Notes on a nanobody interface around Trp127 of a bacterial HIRAN domain-containing protein

Trp127 is the residue that stands out at this site: a large, exposed aromatic side chain on a loop, followed directly by Glu128 and Lys129. It belongs to the HIRAN domain-containing protein from Alphaproteobacteria, the target here. Close by are Tyr53 and Tyr54, with Gly50 just before them, and a further patch formed by Asn77, His79, Tyr96 and Arg99. The site is therefore rich in aromatic rings, with charged groups around its edges. The binder is a nanobody, a single antibody domain that makes contact mainly through three loops, CDR1 to CDR3. Both chains are numbered sequentially from their first residue.

All structures and binding effects described here were inferred by computation, not observed in an experiment.

Target sequence: MLPQGPAPIKRRGLLAGLAGLAGGLIAPRATQAAAAPSAPILLLESQVAGTAYYDAGKLLKGLSPGQRLTLRRQPDNRHDGLAIEVLVPDAGKLGYVPRIHNQPLARLMDAGKVLHAEVLALTPQEWEKVRIQVWMAG

Starting nanobody: QVQLQESGGGLVQAGGSLRLSCAGSGRTLSDYALAWFRQAPGKEREFVSSISDSGKYIVYRDSVKGRFTIARDNAANAVYLQMNSLKPEDTAVYYCAAELPFTSDKYWGQGTQVTVSS

Computed backbone of the complex, before any changes:
Amino acid sequence: MLPQGPAPIKRRGLLAGLAGLAGGLIAPRATQAAAAPSAPILLLESQVAGTAYYDAGKLLKGLSPGQRLTLRRQPDNRHDGLAIEVLVPDAGKLGYVPRIHNQPLARLMDAGKVLHAEVLALTPQEWEKVRIQVWMAG
Amino acid sequence: QVQLQESGGGLVQAGGSLRLSCAGSGRTLSDYALAWFRQAPGKEREFVSSISDSGKYIVYRDSVKGRFTIARDNAANAVYLQMNSLKPEDTAVYYCAAELPFTSDKYWGQGTQVTVSS
Repeated sequence: MLPQGPAPIKRRGLLAGLAGLAGGLIAPRATQAAAAPSAPILLLESQVAGTAYYDAGKLLKGLSPGQRLTLRRQPDNRHDGLAIEVLVPDAGKLGYVPRIHNQPLARLMDAGKVLHAEVLALTPQEWEKVRIQVWMAG
Repeated sequence: QVQLQESGGGLVQAGGSLRLSCAGSGRTLSDYALAWFRQAPGKEREFVSSISDSGKYIVYRDSVKGRFTIARDNAANAVYLQMNSLKPEDTAVYYCAAELPFTSDKYWGQGTQVTVSS
């Protein structure tokens, strides 16, 4: 099961050592439930750059908000070694993460972090036809 | 800065053909996605065709599919639009555009007039 996109983060019990004070050595930590899954970390909301030049025109009819996309590093790009392609899995290329946004994402991916992307909105009458959100597991 | 210059427009009878050329200068076009747009009097500029930076992806507006062919020639630093079976509704100023696909900046030519008479 792929992780879901970002949702509002709820505060979990603090900790919040519940007496509220610095943890006393005598008060045992409350019985540990397994740590709650960390909330997703939203990294970027942006249009996909260059969609007019790739498969987006053919793929738009099959895309929906919330659909998962693949990010792929393109370190051999002659104009931007931080380039990141945006793909529909098993179908085609939509375009790129815009250059103005790509550096922290590229650094995370090159460090081995898995980044997730999904369609946020479709704007087929505009030049850039797809907006996405990018996030990682907490 | 890349600079673009269109040529090859003119007056042609319906059913005829024209070949538009767009020459790049200042920088090589080989890394750019390239496109043709057109603007008829009183209308907004509209997309006609594009070819990706690699040349692998080619897109046409539905109304020109089968009649128009885009091609790039990186050695000549140029992109072309072969227009066959021309119709009066193809009458417009045709613009060449270049874009690095991971940016939002486009570079435009000055335009070349195509007029198709009935």

In the starting model, the nanobody's Phe37, Phe47 and Lys106 lay against the target's Trp127. Ala33 and Ser50 met Tyr53, Tyr57 covered Tyr54 and Asp55, and Phe102 reached the patch around His79 and Tyr96. Each step below changed one residue of the current template, which was replaced only when a variant ranked better.

1. The first mutation put isoleucine in place of Ala33, in CDR1, and it was predicted to be deleterious. The template's alanine sat against the target's Tyr53. No reliable placement came out for the isoleucine variant, so its new contacts can't be described. A plausible reason is size: a branched side chain may need more room than there was beside the tyrosine. The template kept Ala33.

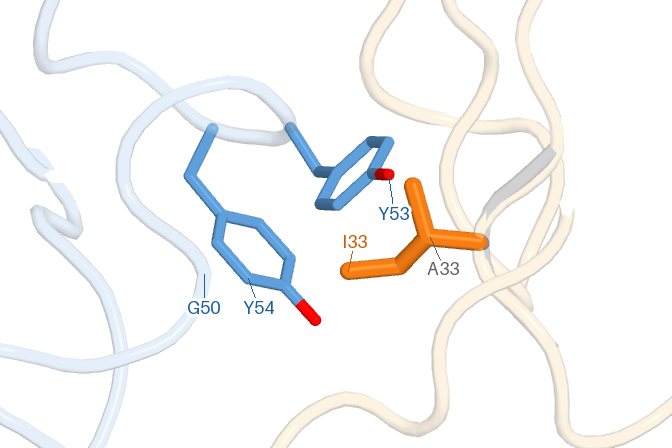
Close-up of isoleucine in place of Ala33, laid onto the earlier design's pose, with target residues Gly50, Tyr53 and Tyr54 (old side chain gray, new one orange, target blue). In every panel, a dashed line is a polar contact in that particular model; the text goes by what most predictions agree on, which may be fewer bonds.

2. Tyrosine in place of Ala33 came next, and predicted affinity fell. The contact at stake was the same one, the small methyl group of alanine against the target's Tyr53. Tyrosine could in principle stack on another aromatic ring, but the model gave no dependable pose to show that it did. Its bulk is the likeliest problem, though this is an inference. Ala33 stayed.

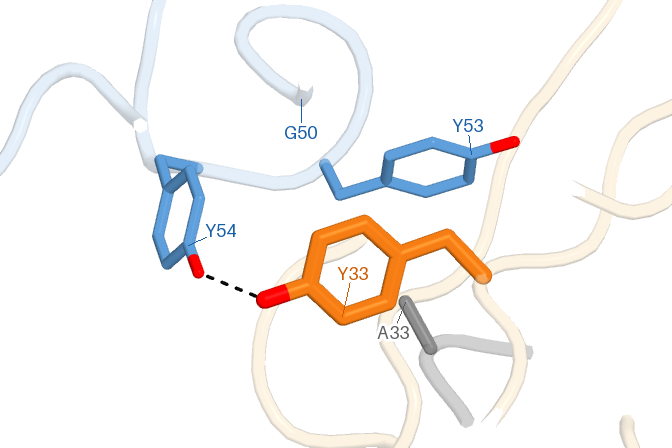
Close-up of tyrosine in place of Ala33, laid onto the earlier design's pose, with target residues Gly50, Tyr53 and Tyr54.

3. With tyrosine in place of Phe102, in CDR3, the variant ranked level with the template, a neutral result. Phe102 had packed against the target's Asn77, His79, Asp80, Tyr96 and Arg99, and its backbone hydrogen-bonded to that of Arg99. Tyr102 kept only the packing on His79 and Tyr96. Retaining an aromatic ring on those two residues may be what preserved the ranking. As there was no gain, Phe102 remained in the template.

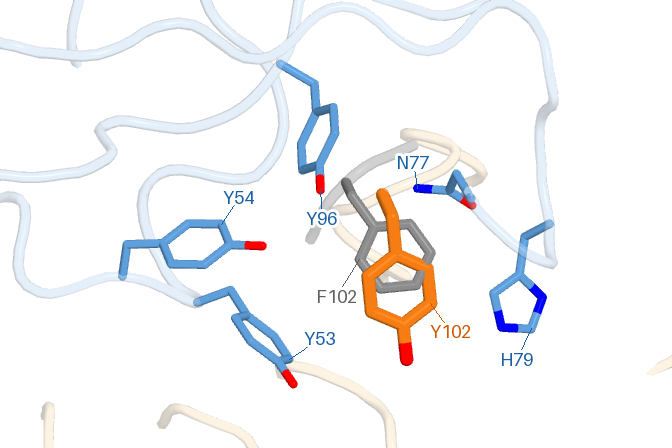
Close-up of tyrosine in place of Phe102, with the old binder laid onto the new pose and target residues Tyr53, Tyr54, Asn77, His79 and Tyr96.

4. Isoleucine in place of Glu99, in CDR3, was predicted to be deleterious. Glu99 had hydrogen-bonded to the target's Tyr53 and Trp127 and packed on Tyr53, despite having the like-charged Glu128 nearby. The isoleucine variant had no trustworthy pose. Its side chain can't form hydrogen bonds, so the loss of those links probably contributed. Glu99 was retained.

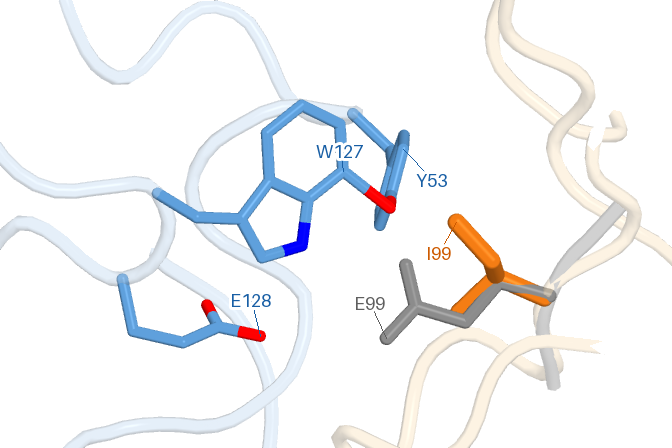
Close-up of isoleucine in place of Glu99, with target residues Tyr53, Trp127 and Glu128.

5. Lysine in place of Glu99 also ranked worse than the template. On charge alone it looked reasonable, since it removed a negative group from the neighborhood of the target's Glu128 and supplied a positive one. The modelled complex was too uncertain to show whether the two ever met. What can be said is that the template's glutamate was bonded to Tyr53 and Trp127, and that opposite charge near Glu128 did not make up for replacing it. The template was unchanged.

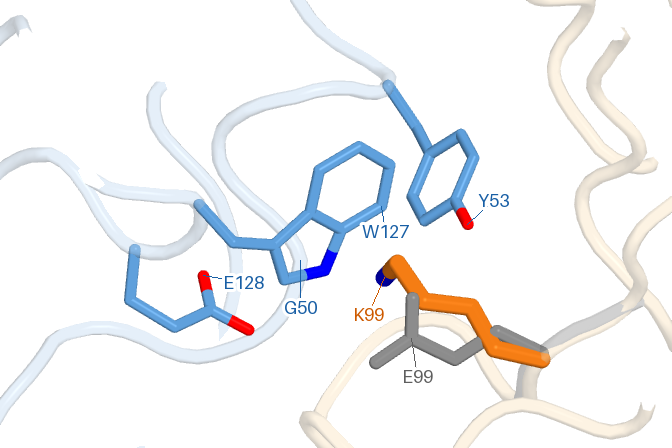
Close-up of lysine in place of Glu99, laid onto the earlier design's pose, with target residues Gly50, Tyr53, Trp127 and Glu128.

6. Phenylalanine in place of Ala35, in CDR1, lowered predicted affinity. Ala35 made only marginal contact with the target's Tyr53, so little direct interaction was at risk. No new pose could be relied on, and the contacts alone don't explain the drop. One possibility is that the large ring had too little space at this position. Ala35 was kept.

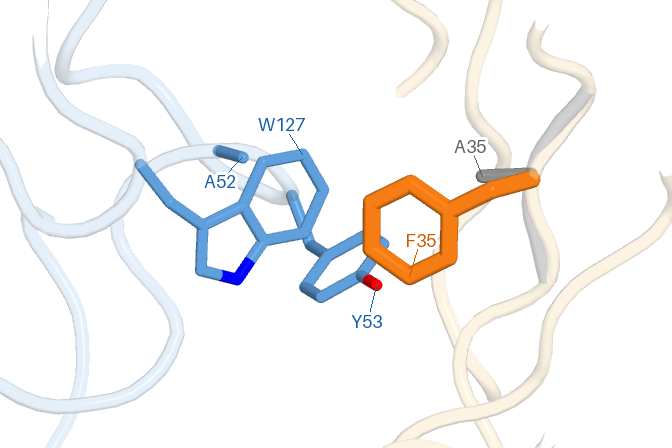
Close-up of phenylalanine in place of Ala35, laid onto the earlier design's pose, with target residues Ala52, Tyr53 and Trp127.

7. Tryptophan in place of Pro101, in CDR3, was predicted to be deleterious. Pro101 packed on the target's Tyr54 and Tyr96, while its backbone hydrogen-bonded to the backbone of Gly50. The variant's position was left unresolved, so whether that bond survived is unknown. Tryptophan is much larger than proline, and its bulk may not have been accommodated. Pro101 stayed in the template.

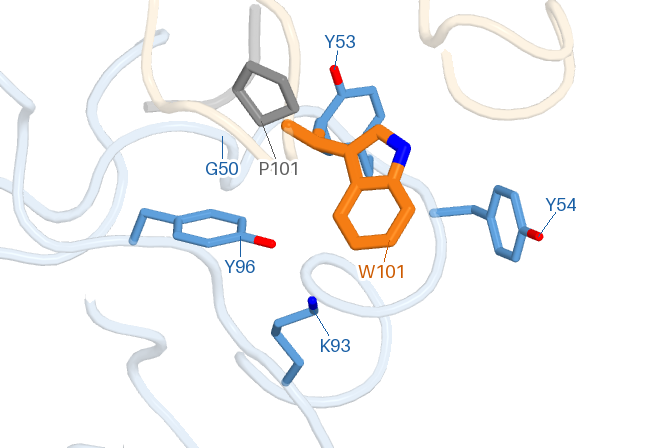
Close-up of tryptophan in place of Pro101, with target residues Gly50, Tyr53, Tyr54, Lys93 and Tyr96.

8. Asparagine in place of Ala33 returned to the CDR1 position beside the target's Tyr53, and it ranked worse. This side chain is polar, unlike isoleucine, and smaller than tyrosine, yet it too ended without a pose worth reading. All three replacements for Ala33 were larger than alanine, which fits the idea that space is short there. The template went forward with Ala33.

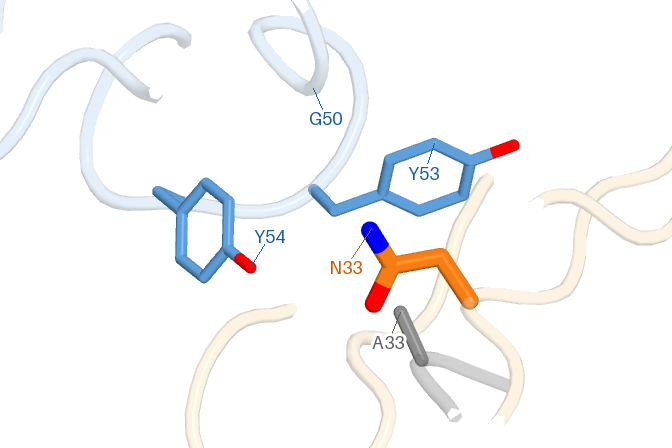
Close-up of asparagine in place of Ala33, with target residues Gly50, Tyr53 and Tyr54.

9. Isoleucine in place of Ser104, in CDR3, was predicted to be strongly beneficial, ranking far above the template. Ser104 had no steady contact with the target. Ile104 packed against Ala49, Pro98 and Ile100, a nonpolar group of target residues that suits a greasy side chain, which probably explains much of the gain. Elsewhere, the backbones of Ala33 and Glu99 now hydrogen-bonded to Tyr53, and the binder's Asp62 packed on Gln125. This variant became the new template, so Ile104 was present in every later step.

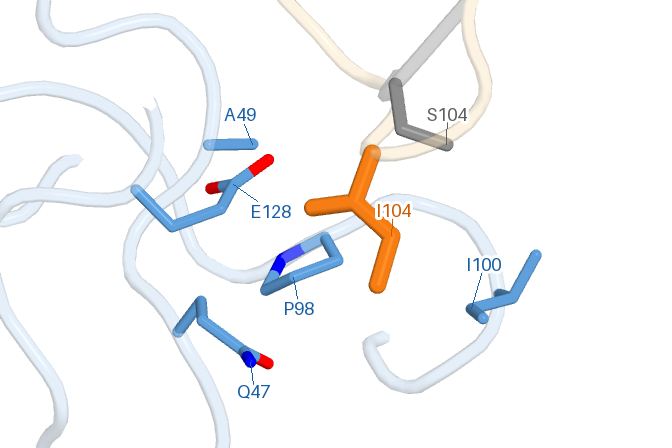
Close-up of isoleucine in place of Ser104, with target residues Gln47, Ala49, Pro98, Ile100 and Glu128.

10. Leucine in place of Tyr57, in CDR2, made predicted affinity fall sharply. In the new template Tyr57 lay across the target's Tyr53, Tyr54 and Asp55. The leucine variant could not be placed with confidence. Leucine is nonpolar but has no aromatic ring and a shorter reach, so it was probably a poor substitute beside two tyrosines. Tyr57 was retained.

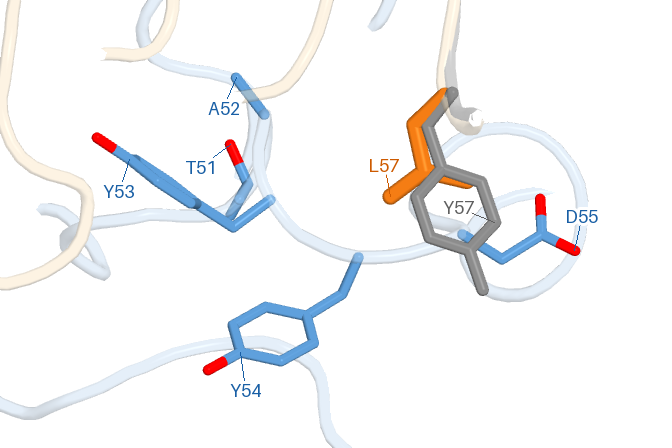
Close-up of leucine in place of Tyr57, laid onto the earlier design's pose, with target residues Thr51, Ala52, Tyr53, Tyr54 and Asp55.

11. Aspartate in place of Phe102 was predicted to be strongly deleterious. The template's phenylalanine packed on the target's Asn77, His79 and Tyr96, with a backbone-to-backbone hydrogen bond to Arg99. Asp102 kept that bond and the contact with Tyr96, but lost Asn77 and His79 and settled against Asp80, which carries the same negative charge. Backbone hydrogen bonds from Asp31 and Ala33 to Tyr53 also disappeared, as did Phe47's packing on Glu126. New contacts from Asp31 to His79, Pro101 to Tyr96 and Thr103 to Arg99 did not compensate. Swapping an aromatic ring for a small charged group is the likely root of the loss. Phe102 stayed.

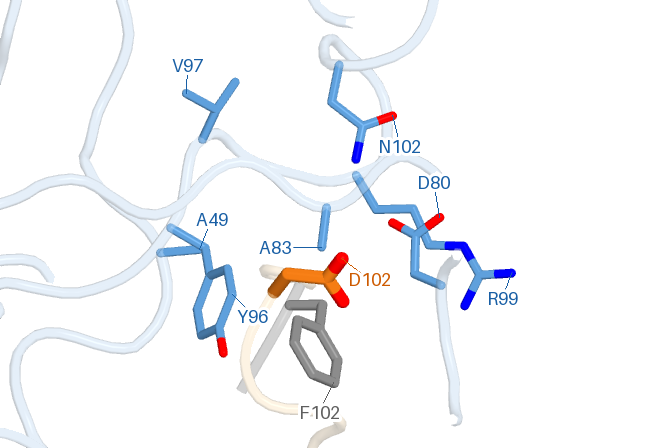
Close-up of aspartate in place of Phe102, with target residues Asp80, Ala83, Tyr96, Val97, Arg99, Asn102 and Ala49.

12. Glutamine in place of Phe102 ranked far worse as well. This variant bore no charge and looked respectable on paper: Gln102 hydrogen-bonded to the target's Asn77, packed on Tyr96 and kept the backbone bond to Arg99, while Pro101 gained packing on Tyr96. Contact with His79 was gone, however. The inference is that a polar chain could not replace the ring's packing. The template held on to Phe102.

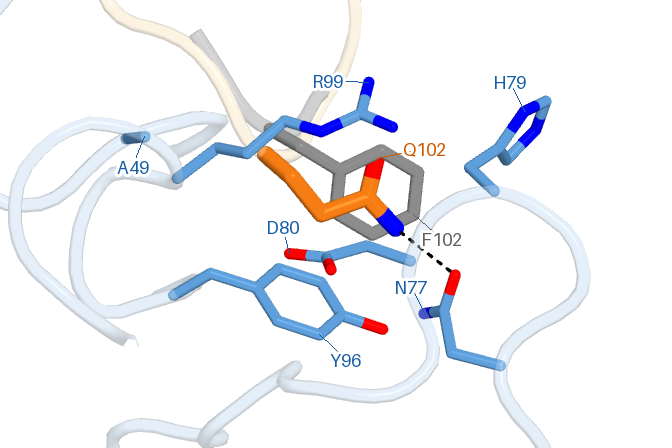
Close-up of glutamine in place of Phe102, with target residues Ala49, Asn77, His79, Asp80, Tyr96 and Arg99.

13. Phenylalanine in place of Leu100, in CDR3, was predicted to be neutral. In this template Leu100 only grazed the target's Tyr53, and so did Phe100. The surroundings shifted a little: Ala33 gained packing on Ala52, and Pro101 lost its backbone bond to Gly50. With so little contact before or after, a flat result is unsurprising. Leu100 was kept.

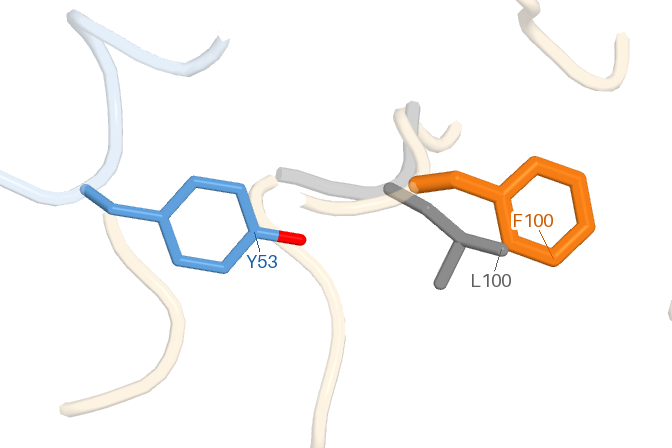
Close-up of phenylalanine in place of Leu100, with target residue Tyr53.

14. Arginine in place of Glu99 was predicted to be strongly deleterious, even though the model showed the charge pairing one might hope for. Arg99 formed a salt bridge with the target's Glu128 and packed on Trp127. In exchange, Glu99's hydrogen bonds to Tyr53 and Trp127 were lost, along with Asp31's backbone bond to Tyr53 and Tyr57's packing on Tyr54 and Asp55. Some new contacts appeared: Ala33 on Trp127, Ser50 hydrogen-bonded to Trp127, and Ile104 on Gln47. The salt bridge evidently did not pay for the wider rearrangement, though the contacts can't say which loss mattered most. Glu99 remained.

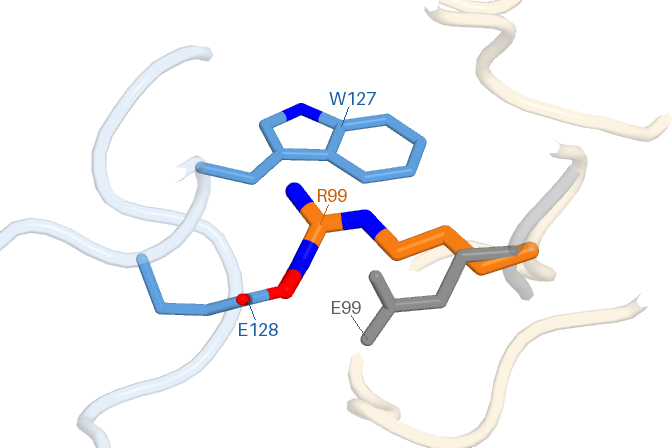
Close-up of arginine in place of Glu99, with the old binder laid onto the new pose and target residues Trp127 and Glu128.

15. Serine in place of Thr103, in CDR3, left the predicted ranking essentially where it was. Thr103 brushed the target's Ala49, and Ser103 did the same. The two side chains differ by one methyl group, and in a spot with so little contact that seems to have counted for little. The template kept Thr103.

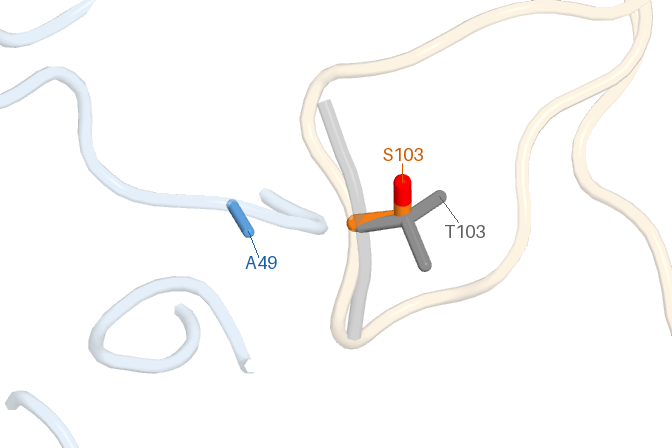
Close-up of serine in place of Thr103, with target residue Ala49.

16. Glutamate in place of Pro101 was predicted to be beneficial, and it ranked better than the template. Pro101 had packed on the target's Tyr53 and bonded through its backbone to Gly50. Glu101 kept both contacts, added packing on Tyr54 and Tyr96, and formed hydrogen bonds to Tyr54 and, through its backbone, to Tyr53. The extra polar contact with the tyrosines is a reasonable explanation for the gain. Glu101 was carried forward, joining Ile104 in the template.

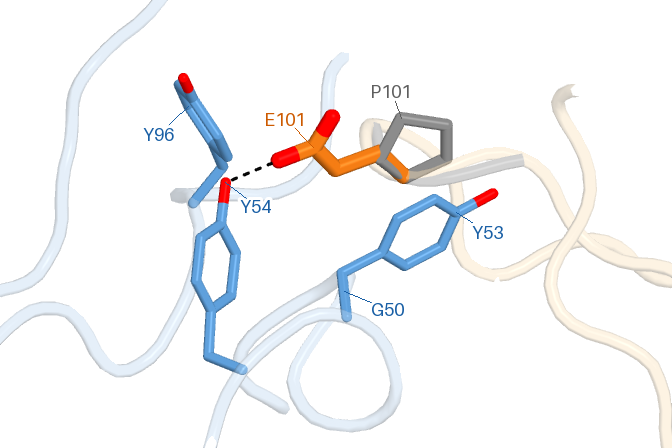
Close-up of glutamate in place of Pro101, with target residues Gly50, Tyr53, Tyr54 and Tyr96.

17. Aspartate in place of Glu99 ranked about the same as the new template. Asp99 kept the backbone hydrogen bond to the target's Tyr53 and the packing on Trp127, and added packing on Tyr53, but it lost the hydrogen bond to Trp127. Backbone bonds from Asp31 and Glu101 to Tyr53 also went, as did Ser50's packing on Trp127, while Ala33 gained Ala52. Both residues are acidic, which may be why the shorter one was tolerated. Glu99 stayed in place.

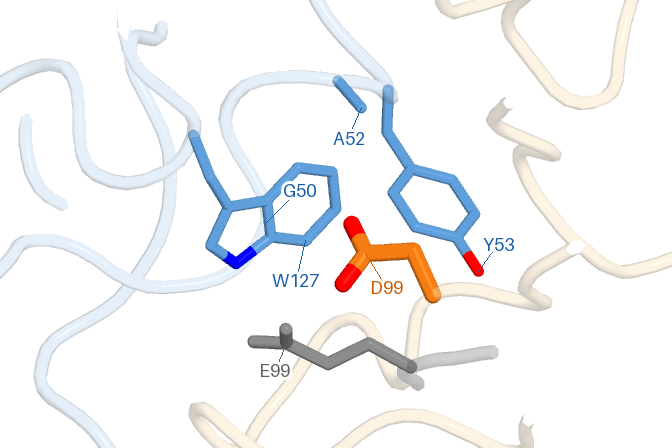
Close-up of aspartate in place of Glu99, with target residues Gly50, Ala52, Tyr53 and Trp127.

18. Tyrosine in place of Leu100 was predicted to be neutral. Leu100 made only slight contact with the target's Tyr53. Tyr100 touched Tyr53, His79 and Arg99, but all of them lightly, so the larger side chain reached further without building a firm contact. The template was not changed.

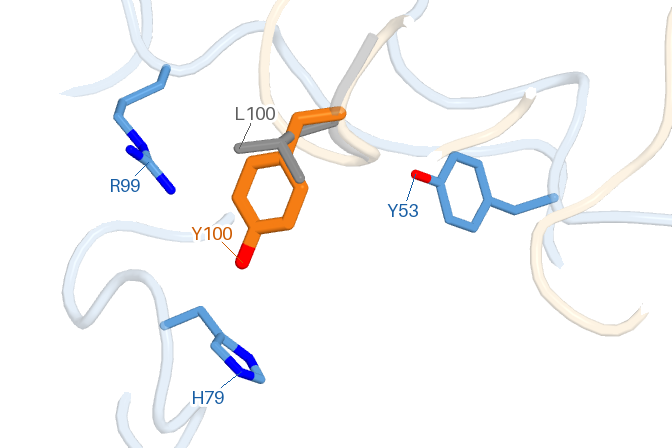
Close-up of tyrosine in place of Leu100, with target residues Tyr53, His79 and Arg99.

The best design overall was therefore the template from step 16, the starting nanobody with isoleucine in place of Ser104 and glutamate in place of Pro101. It was predicted to rank far better than the starting design.

Final nanobody: QVQLQESGGGLVQAGGSLRLSCAGSGRTLSDYALAWFRQAPGKEREFVSSISDSGKYIVYRDSVKGRFTIARDNAANAVYLQMNSLKPEDTAVYYCAAELEFTIDKYWGQGTQVTVSS

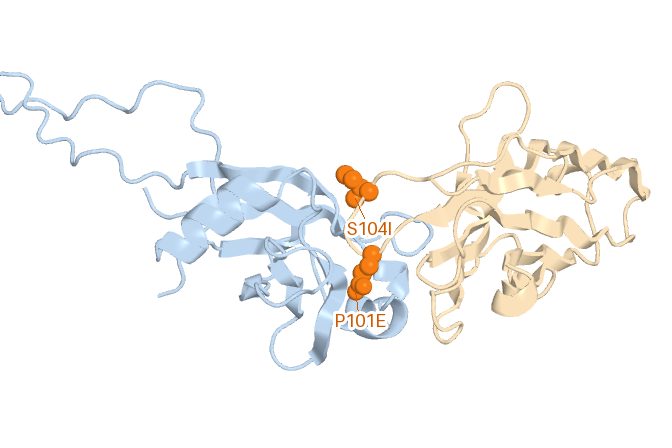
The whole final complex, with the target in pale blue, the binder in pale orange, and the side chains that differ from the start as orange spheres.

What does this target want from a binder? The predictions favor a nonpolar side chain at position 104, where isoleucine met the target's Ala49, Pro98 and Ile100; this was the largest gain from any single mutation. At position 102 they favor an aromatic ring against His79 and Tyr96: phenylalanine and tyrosine ranked alike, while aspartate and glutamine were far worse. Tyr57 also looks important beside Tyr53 and Tyr54, though leucine was the only alternative tried.

Position 99 favors an acid. Glutamate and aspartate were equivalent, whereas isoleucine, lysine and arginine all lost ground, so the nearby Glu128 is not a good reason to place a positive charge there. At position 101, glutamate was favored for its contacts with the tyrosines, while tryptophan did poorly in the earlier template. Position 33 is best left as alanine, since every larger residue tried there ranked worse, and the single test at position 35 points the same way. Positions 100 and 103 tolerated the changes tried and seem to offer little leverage.

Trp127 itself was covered in the final model by Ala35, Phe37, Phe47, Ser50, Glu99 and Lys106. Several of these were never varied, so their importance is suggested by contact alone.